# A nanobody against a bacterial glyoxalase-family protein

The binder covers a strand on the target's surface and the loops beside it, a patch that mixes hydrophobic side chains, charges and exposed backbone. The target is a bacterial protein of the glyoxalase/bleomycin resistance/extradiol dioxygenase family. All structures and binding effects here are computed, and none is an experimental measurement.

Target sequence: MLHHVSFGVADIERSAAFYDAVLGALGYVRVWEDLRPNEPDQAVGYGLPGGGDKFTLKLRDERARSPGAGFHLAFAAPSRQAVSQFHQAALAHGGVDNGGPGLRAHYGPTYFAAFVIDPDGHHIEAVCKSER

Starting nanobody: DVQLVESGGGSVQAGGSLRLSCAASGRTSSINQMAWFRQAPGKEREFVVAILLRSGFTSYADSVKGRFTISVDNAKDTVYLQMNSLKPEDTAVYYCAARLRRRPSGEGFDYWGLGTQVTVSS

Co-folded model of the target and the binder:
């Protein structure tokens, strides 16, 4: 299935602070980085501890921001608490609320999710499909 | 073109401490991340700890949090693993690994050492 994904971001330091917090709530960590201040070709990669960089932020200019309407990325969450912590972390780090933690029964009886918009306009979600 | 050499392994009683070293040589400026993995006989290799060399950002396996600490001596291209409160379950060959500075591709670690044995007796 999906091997990896990357987002273009306007401000790599801002986006790394955001994703450190929101992905940290889900158990994902920074596993790769190429941060060279004032240079245009920077990136930060996230994944499971000891694993590969499955999600990457790439510094780009204004033209390489969110793809726009219909774009969406959902991250797997290990628990309902992690979904709620993801949402709280996003709001604390410059994200915009796009749907609070809760069941979405029309997607299934255990579908518990939260939705936010990241600092560059990417629509993201954390979802847990277990009863806990 | 990167070589990793572990040292500092040995035998210790439960509750004791050891400090492992991993010396990197060759094209060490190409290294982005260094990590320790371990493998006990008959078990899969498992992640222990990693550090991003530039930022100092660390991540630990849950089984070692609070007992193990990774650190770096950039002047010597060496990382250390301080292992405290050792348990028999920590018995394994400990491997140093390095990930190169390159564009993200979802790949694992590029270079591995030959390992150093750690034995914790009860």
């Amino acid at each position: 299935m999906l091997h990896h994904v990357s987002f273009g971001v306007a401000d790599i330091e801002r986006s790394a602070a955001f994703y450190d917090a929101v992905l940290g709530a889900l158990g994902y960590v920074r596993v790769w980085e190429d941060l060279r201040p004032n240079e245009p070709d920077q990136a930060v990669g996230y994944g499971l501890p000891g694993g590969g960089d499955k999600f990457t932020l790439k510094l780009r200019d204004e033209r390489a921001r969110s793809p726009g309407a219909g774009f969406h990325l959902a991250f797997a969450a290990p628990s309902r608490q992690a979904v709620s912590q993801f949402h709280q972390a996003a709001l604390a780090h410059g994200g915009v609320d796009n749907g609070g933690p809760g069941l979405r029964a029309h997607y299934g009886p255990t579908y518990f999710a939260a939705f936010v918009i990241d600092p560059d306009g990417h629509h993201i979600e954390a979802v847990c499909k277990s009863e806990r | 073109d990167v070589q990793l050499v572990e040292s500092g392994g040995g035998s210790v009683q439960a509750g004791g401490s050891l400090r492992l070293s991993c010396a990197a040589s060759g094209r060490t400026s190409s290294i982005n991340q260094m990590a320790w993995f371990r493998q006990a006989p008959g078990k899969e290799r498992e992640f222990v700890v990693a550090i991003l060399l530039r930022s100092g950002f660390t991540s630990y396996a849950d089984s070692v949090k609070g007992r193990f600490t990774i650190s770096v001596d950039n002047a010597k291209d060496t990382v250390y693993l301080q292992m405290n409160s050792l348990k028999p379950e920590d018995t394994a060959v400990y491997y140093c690994a390095a990930r190169l500075r390159r564009r993200p591709s979802g790949e694992g670690f590029d270079y591995w050492g030959l390992g150093t044995q750690v034995t914790v007796s009860s």

Numbering runs sequentially along each chain, without an antibody scheme. Target residues are marked as such, and all others belong to the binder. Each step edits the parent, the best design so far, and is compared with it.

## CDR2 and CDR3 along the target strand

Step 1 changes Leu52 to Glu in CDR2 and Gly106 to Glu in CDR3, and computed binding goes down sharply. In the parent, Leu52 rests against target Arg30, Trp32 and Glu33, while the Gly106 backbone hydrogen-bonds to target Asp53 and Lys54. The variant has no reliable placement. A charge may fit poorly in the leucine's close-packed site. The parent stays.

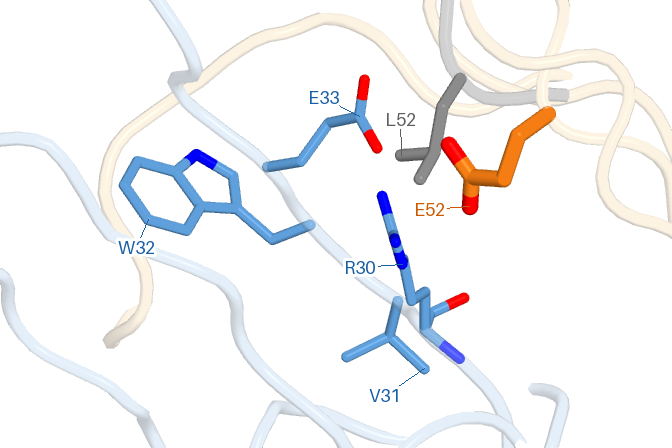
Leu52 to Glu beside target Arg30, Trp32 and Glu33, with the old side chain gray, the new one orange and target residues blue. In every panel, a dashed line is a polar contact in that particular model; the description keeps to bonds found in a majority of the models.

Step 2, Ser59 to Lys in CDR2 with Leu100 to Asp in CDR3, is predicted to diminish binding. Lys59 keeps the contact with target Val29 and reaches target Pro49. However, Asp100 loses the backbone hydrogen bond to target Trp32, and Arg99 loses its bond to target Gly51. A looser CDR3 may outweigh the added reach. Neither edit is kept.

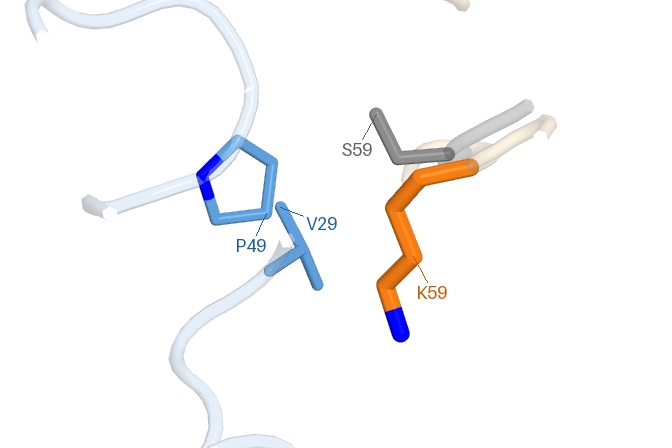
Ser59 to Lys, with target Val29 and Pro49.

In step 3, Leu52 to Lys and Arg99 to Leu in CDR3 send computed binding far down, and both are dropped. No dependable complex emerges. The edits again put a charge at position 52, and remove an arginine that lies against target Trp32 and bonds to the target Gly51 backbone. Either could be responsible.

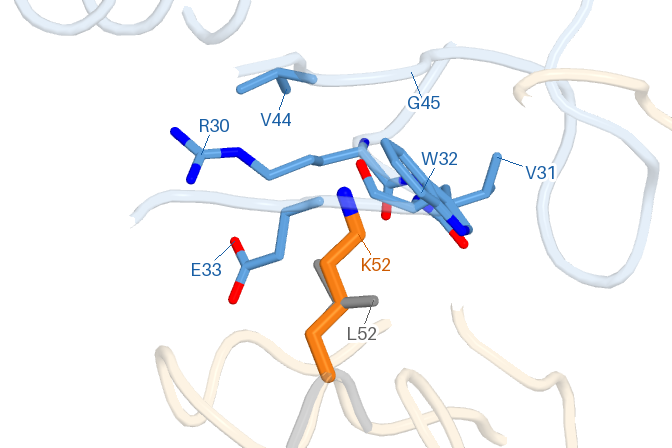
Leu52 to Lys, overlaid on the earlier design's pose, with target Arg30 through Glu33.

Step 4 makes Gly56 to Arg in CDR2 and Gly106 to Arg, leaving computed binding about level. Position 56 has no lasting target contact before or after. Arg106 gives up the glycine's backbone bonds and finds no replacement, so those bonds seem dispensable here. The parent is retained.

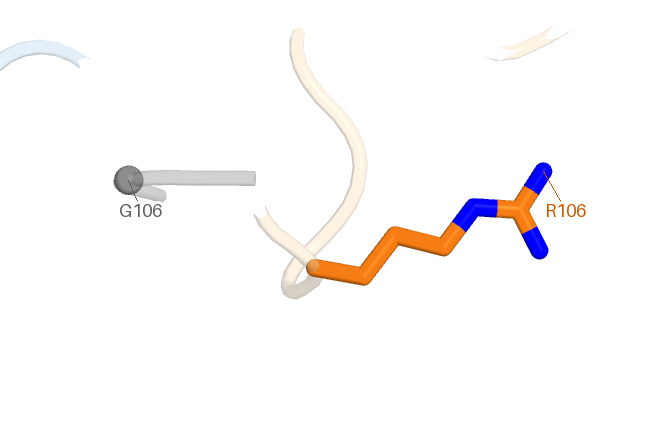
Gly106 to Arg, with the old binder overlaid on the new pose and no target residue near enough to draw.

## The CDR2 turn and its neighbours

With Arg54 to Tyr in CDR2 and Arg103 to Glu in CDR3, step 5 is predicted to leave binding essentially unchanged. Tyr54 leans on target Leu35 instead of hydrogen-bonding to its backbone. Position 103, which only grazed target Trp32, now forms a salt bridge with target Lys58, and Arg99 trades target Gly51 for target Asp53. These exchanges may cancel out, and neither edit is adopted.

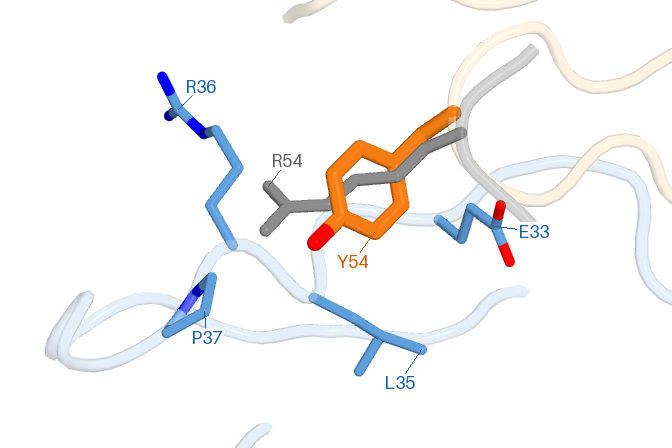
Arg54 to Tyr near target Glu33, Leu35 and Arg36.

Step 6 combines Ser55 to Tyr in CDR2 with Leu100 to Trp and Pro104 to Arg in CDR3. Computed binding goes down steeply. In the parent, Ser55 hydrogen-bonds to target Glu33 through both backbone and side chain, Leu100 bonds to target Trp32, and Pro104 brushes target Asp53. The larger residues may crowd the interface, but the variant's position is too uncertain to tell. The parent stands.

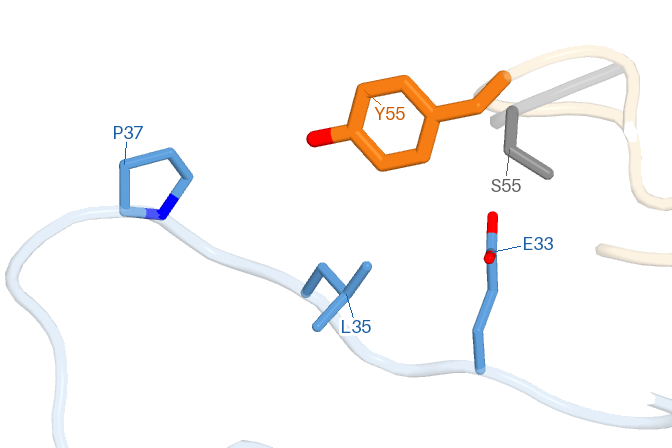
Ser55 to Tyr, with target Glu33, Leu35 and Pro37.

Step 7 brings Arg54 to Glu and Phe57 to Tyr in CDR2, plus Gly106 to Leu, and is predicted to boost binding. Tyr57 keeps the ring against target Arg30 and adds a hydrogen bond to its backbone, a plausible benefit of the hydroxyl. Glu54 keeps the bond to target Leu35 and gains a backbone bond to target Glu33, despite sitting near the negative charges of target Glu33 and Asp34. Leu106 makes no sustained contact, but neighbouring Glu107 pairs with target Lys54. The credit cannot be divided, and all three edits enter the parent.

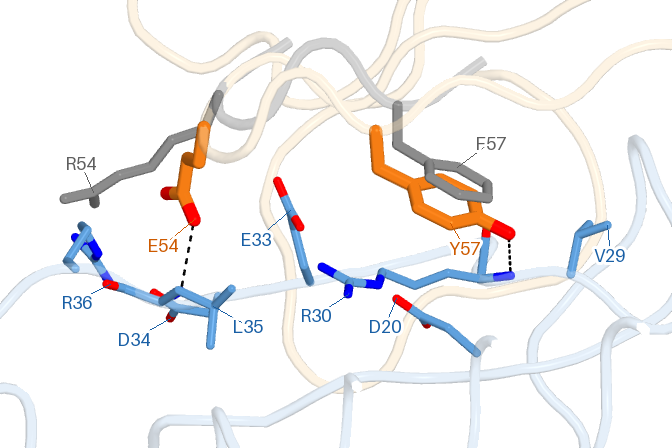
Arg54 to Glu and Phe57 to Tyr, with target Arg30, Glu33, Asp34 and Leu35.

Step 8, Ser55 to Pro with Arg103 to Lys, is predicted to diminish binding greatly. The variant cannot be placed with confidence. Proline lacks both the backbone NH and the hydroxyl that serine can offer target Glu33. That seems the likelier cause, since Arg103 only skims target Trp32 and Asp41. Both edits are discarded.

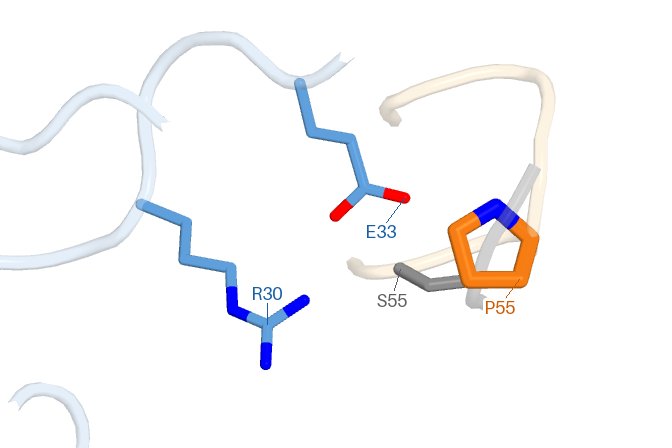
Ser55 to Pro beside target Arg30 and Glu33.

For step 9, Leu52 to Ile and Tyr57 to Leu, computed binding goes down heavily. Ile52 no longer reaches target Trp32, Leu57 touches target Arg30 without hydrogen-bonding, and Glu54 loses its bonds to the target. Both replacements are hydrophobic, so shape and hydrogen bonding appear to matter too. The parent is unchanged.

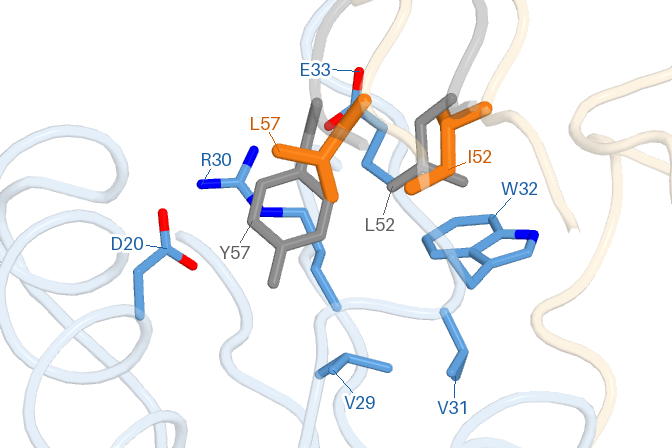
Leu52 to Ile and Tyr57 to Leu along target Val29 through Glu33.

## CDR1 and the glycine-rich target loop

In step 10, Gln33 to Arg in CDR1 and Leu106 to Gly make computed binding go up. Where Gln33 bonded to the target Val31 backbone, the longer arginine lies against that valine and reaches the backbone of target Pro49. Gly106 recovers its bonds to target Asp53 and Lys54. Framework Phe37 regains target Gly50, and Arg99 pairs with target Asp53. A better-seated target loop may explain the gain. This variant becomes the parent.

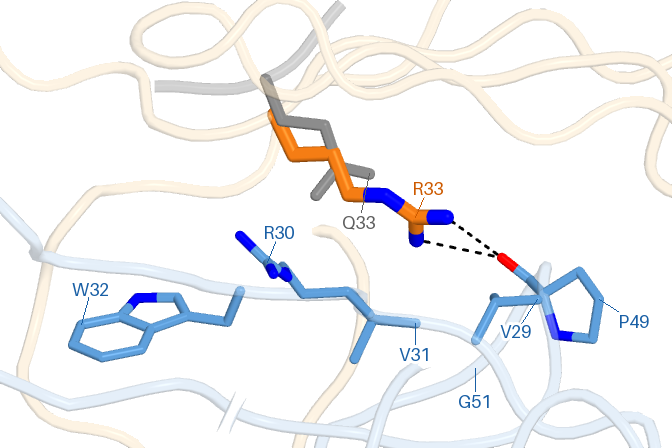
Gln33 to Arg, with target Val31, Pro49 and Gly51.

Step 11 tries Arg33 to Glu and Gly106 to Gln, which are predicted to diminish binding. Glu33 only grazes target Val31 and cannot donate arginine's side-chain hydrogen bond to target Pro49. Gln106 loses the backbone bonds and merely brushes target Gly52. Since position 106 has tolerated large residues, position 33 is the stronger suspect. Neither edit carries forward.

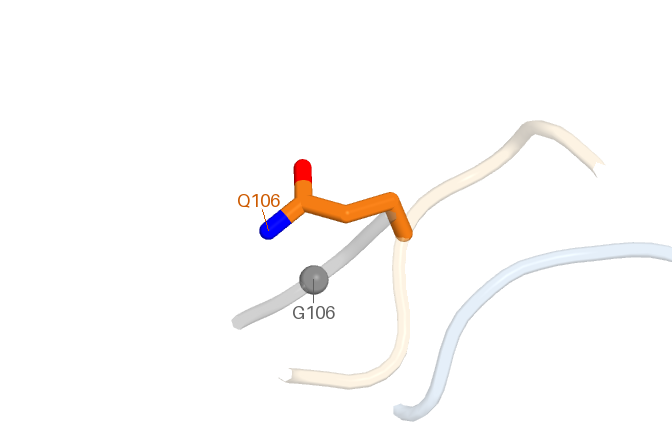
Gly106 to Gln, with the old binder overlaid on the new pose and no target residue within drawing range.

## CDR2 side chains and the CDR3 tip

Step 12 changes Ser55 to Gly and Ser59 to Leu, and computed binding goes down by a wide margin. No trustworthy arrangement is found. Glycine removes the hydroxyl that bonds to target Glu33, while leucine adds bulk where Ser59 lightly meets target Val29 and Arg30. Either may contribute, and the parent remains.

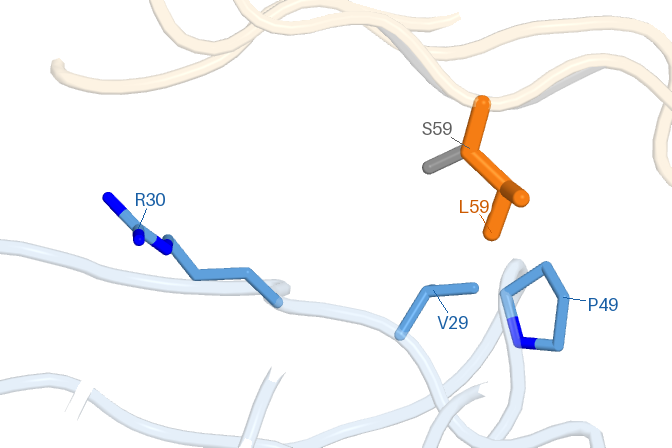
Ser59 to Leu, overlaid on the earlier design's pose, with target Val29, Arg30 and Pro49.

Tyr57 to His and Arg99 to Glu, in step 13, are predicted to diminish binding severely. His57 still contacts target Arg30 but loses the hydrogen bond. Glu99 hardly meets target Trp32 and forfeits the salt bridge to target Asp53, as expected of a charge reversal. Arg33 also shifts from target Pro49 to target Gly51. The edits are set aside.

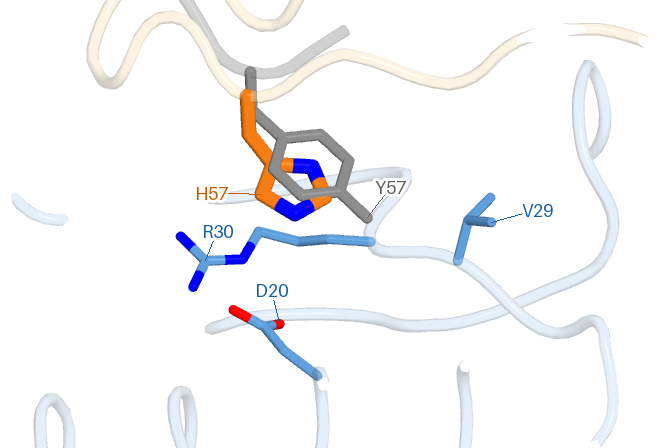
Tyr57 to His near target Asp20, Val29 and Arg30.

Step 14 makes Glu54 to Arg and Pro104 to Gly, and computed binding goes up. Position 54 touches the target only lightly either way, though arginine removes a negative charge near target Glu33. Gly104 gives up proline's contacts with target Trp32 and Thr56, and nearby backbone bonds disappear. In exchange, Arg103 settles against target Trp32 and forms a salt bridge with target Asp34, perhaps because glycine frees the loop. Both edits join the parent.

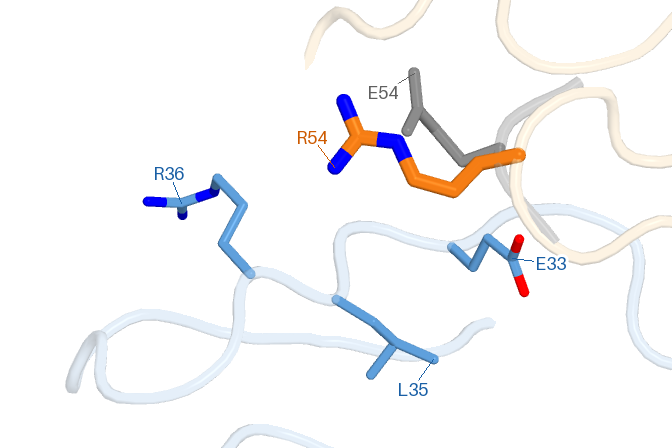
Glu54 to Arg beside target Glu33, Leu35 and Arg36.

Step 15 joins Ser55 to Asn, Tyr57 to Phe and Gly104 to Pro, and computed binding goes down markedly. Asn55 keeps a side-chain bond to target Glu33 but loses the backbone one. Phe57 contacts target Arg30 much as tyrosine does here. Pro104, like the glycine, just grazes target Asp53, yet Arg103 loses its hold on target Trp32 and Asp34. Both loops seem disturbed, and no edit is kept.

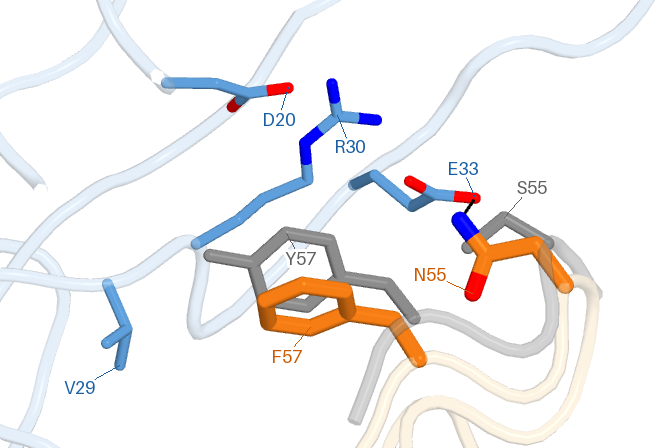
Tyr57 to Phe and Ser55 to Asn, with target Val29, Arg30 and Glu33.

In step 16, the CDR3 edits Arg102 to Phe and Ser105 to Asn leave computed binding roughly where it is. Before and after, position 102 only skims target Trp32 and position 105 only skims target Asp53, which may explain the tolerance. The parent is kept.

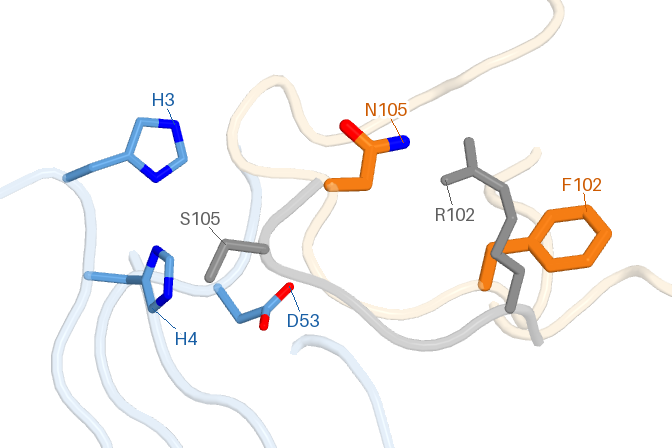
Ser105 to Asn and Arg102 to Phe, with target His3, His4 and Asp53.

## What the target asks of a binder

The best design comes from step 14. It differs from the start by Gln33 to Arg, Phe57 to Tyr and Pro104 to Gly, with a confidently modelled interface and far stronger predicted binding.

Final nanobody: DVQLVESGGGSVQAGGSLRLSCAASGRTSSINRMAWFRQAPGKEREFVVAILLRSGYTSYADSVKGRFTISVDNAKDTVYLQMNSLKPEDTAVYYCAARLRRRGSGEGFDYWGLGTQVTVSS

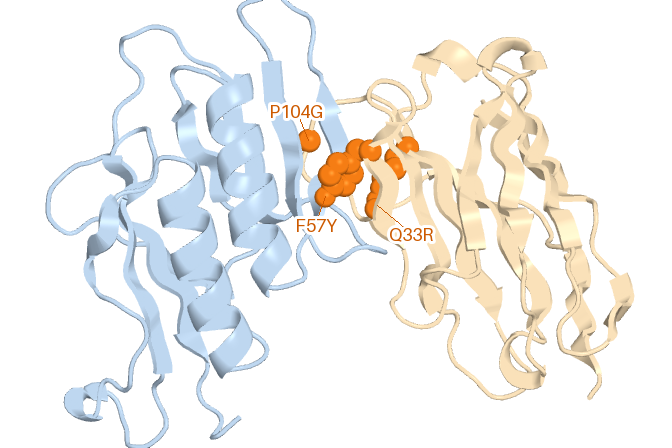
The whole final complex, with the target pale blue, the binder pale orange and side chains that differ from the start as orange spheres.

Every step changes several residues, so preferences at single positions remain inferences. Along the target strand from Val29 to Glu33, the predictions favor leucine at 52 for close packing, serine at 55 for hydrogen bonds to target Glu33, and tyrosine at 57 against target Arg30. Asn32 adds contacts with target Trp32 and Glu33.

At the target's glycine-rich loop, they favor arginine at 33 reaching the target Pro49 backbone, with Phe37, Phe47 and Phe109 covering target Gly50. In CDR3 they favor glycine at 104 and arginines at 99, 101 and 103, which meet target Trp32 and pair with target Asp53, Asp34 and Asp41. Positions 54, 56, 102, 105 and 106 appear more permissive.

The predictions argue against charge or early branching at 52, acids at 33 or 99, and losing the tyrosine at 57 or arginine at 99. Every variant that replaces Ser55, whether with a larger or smaller residue, has much weaker computed binding.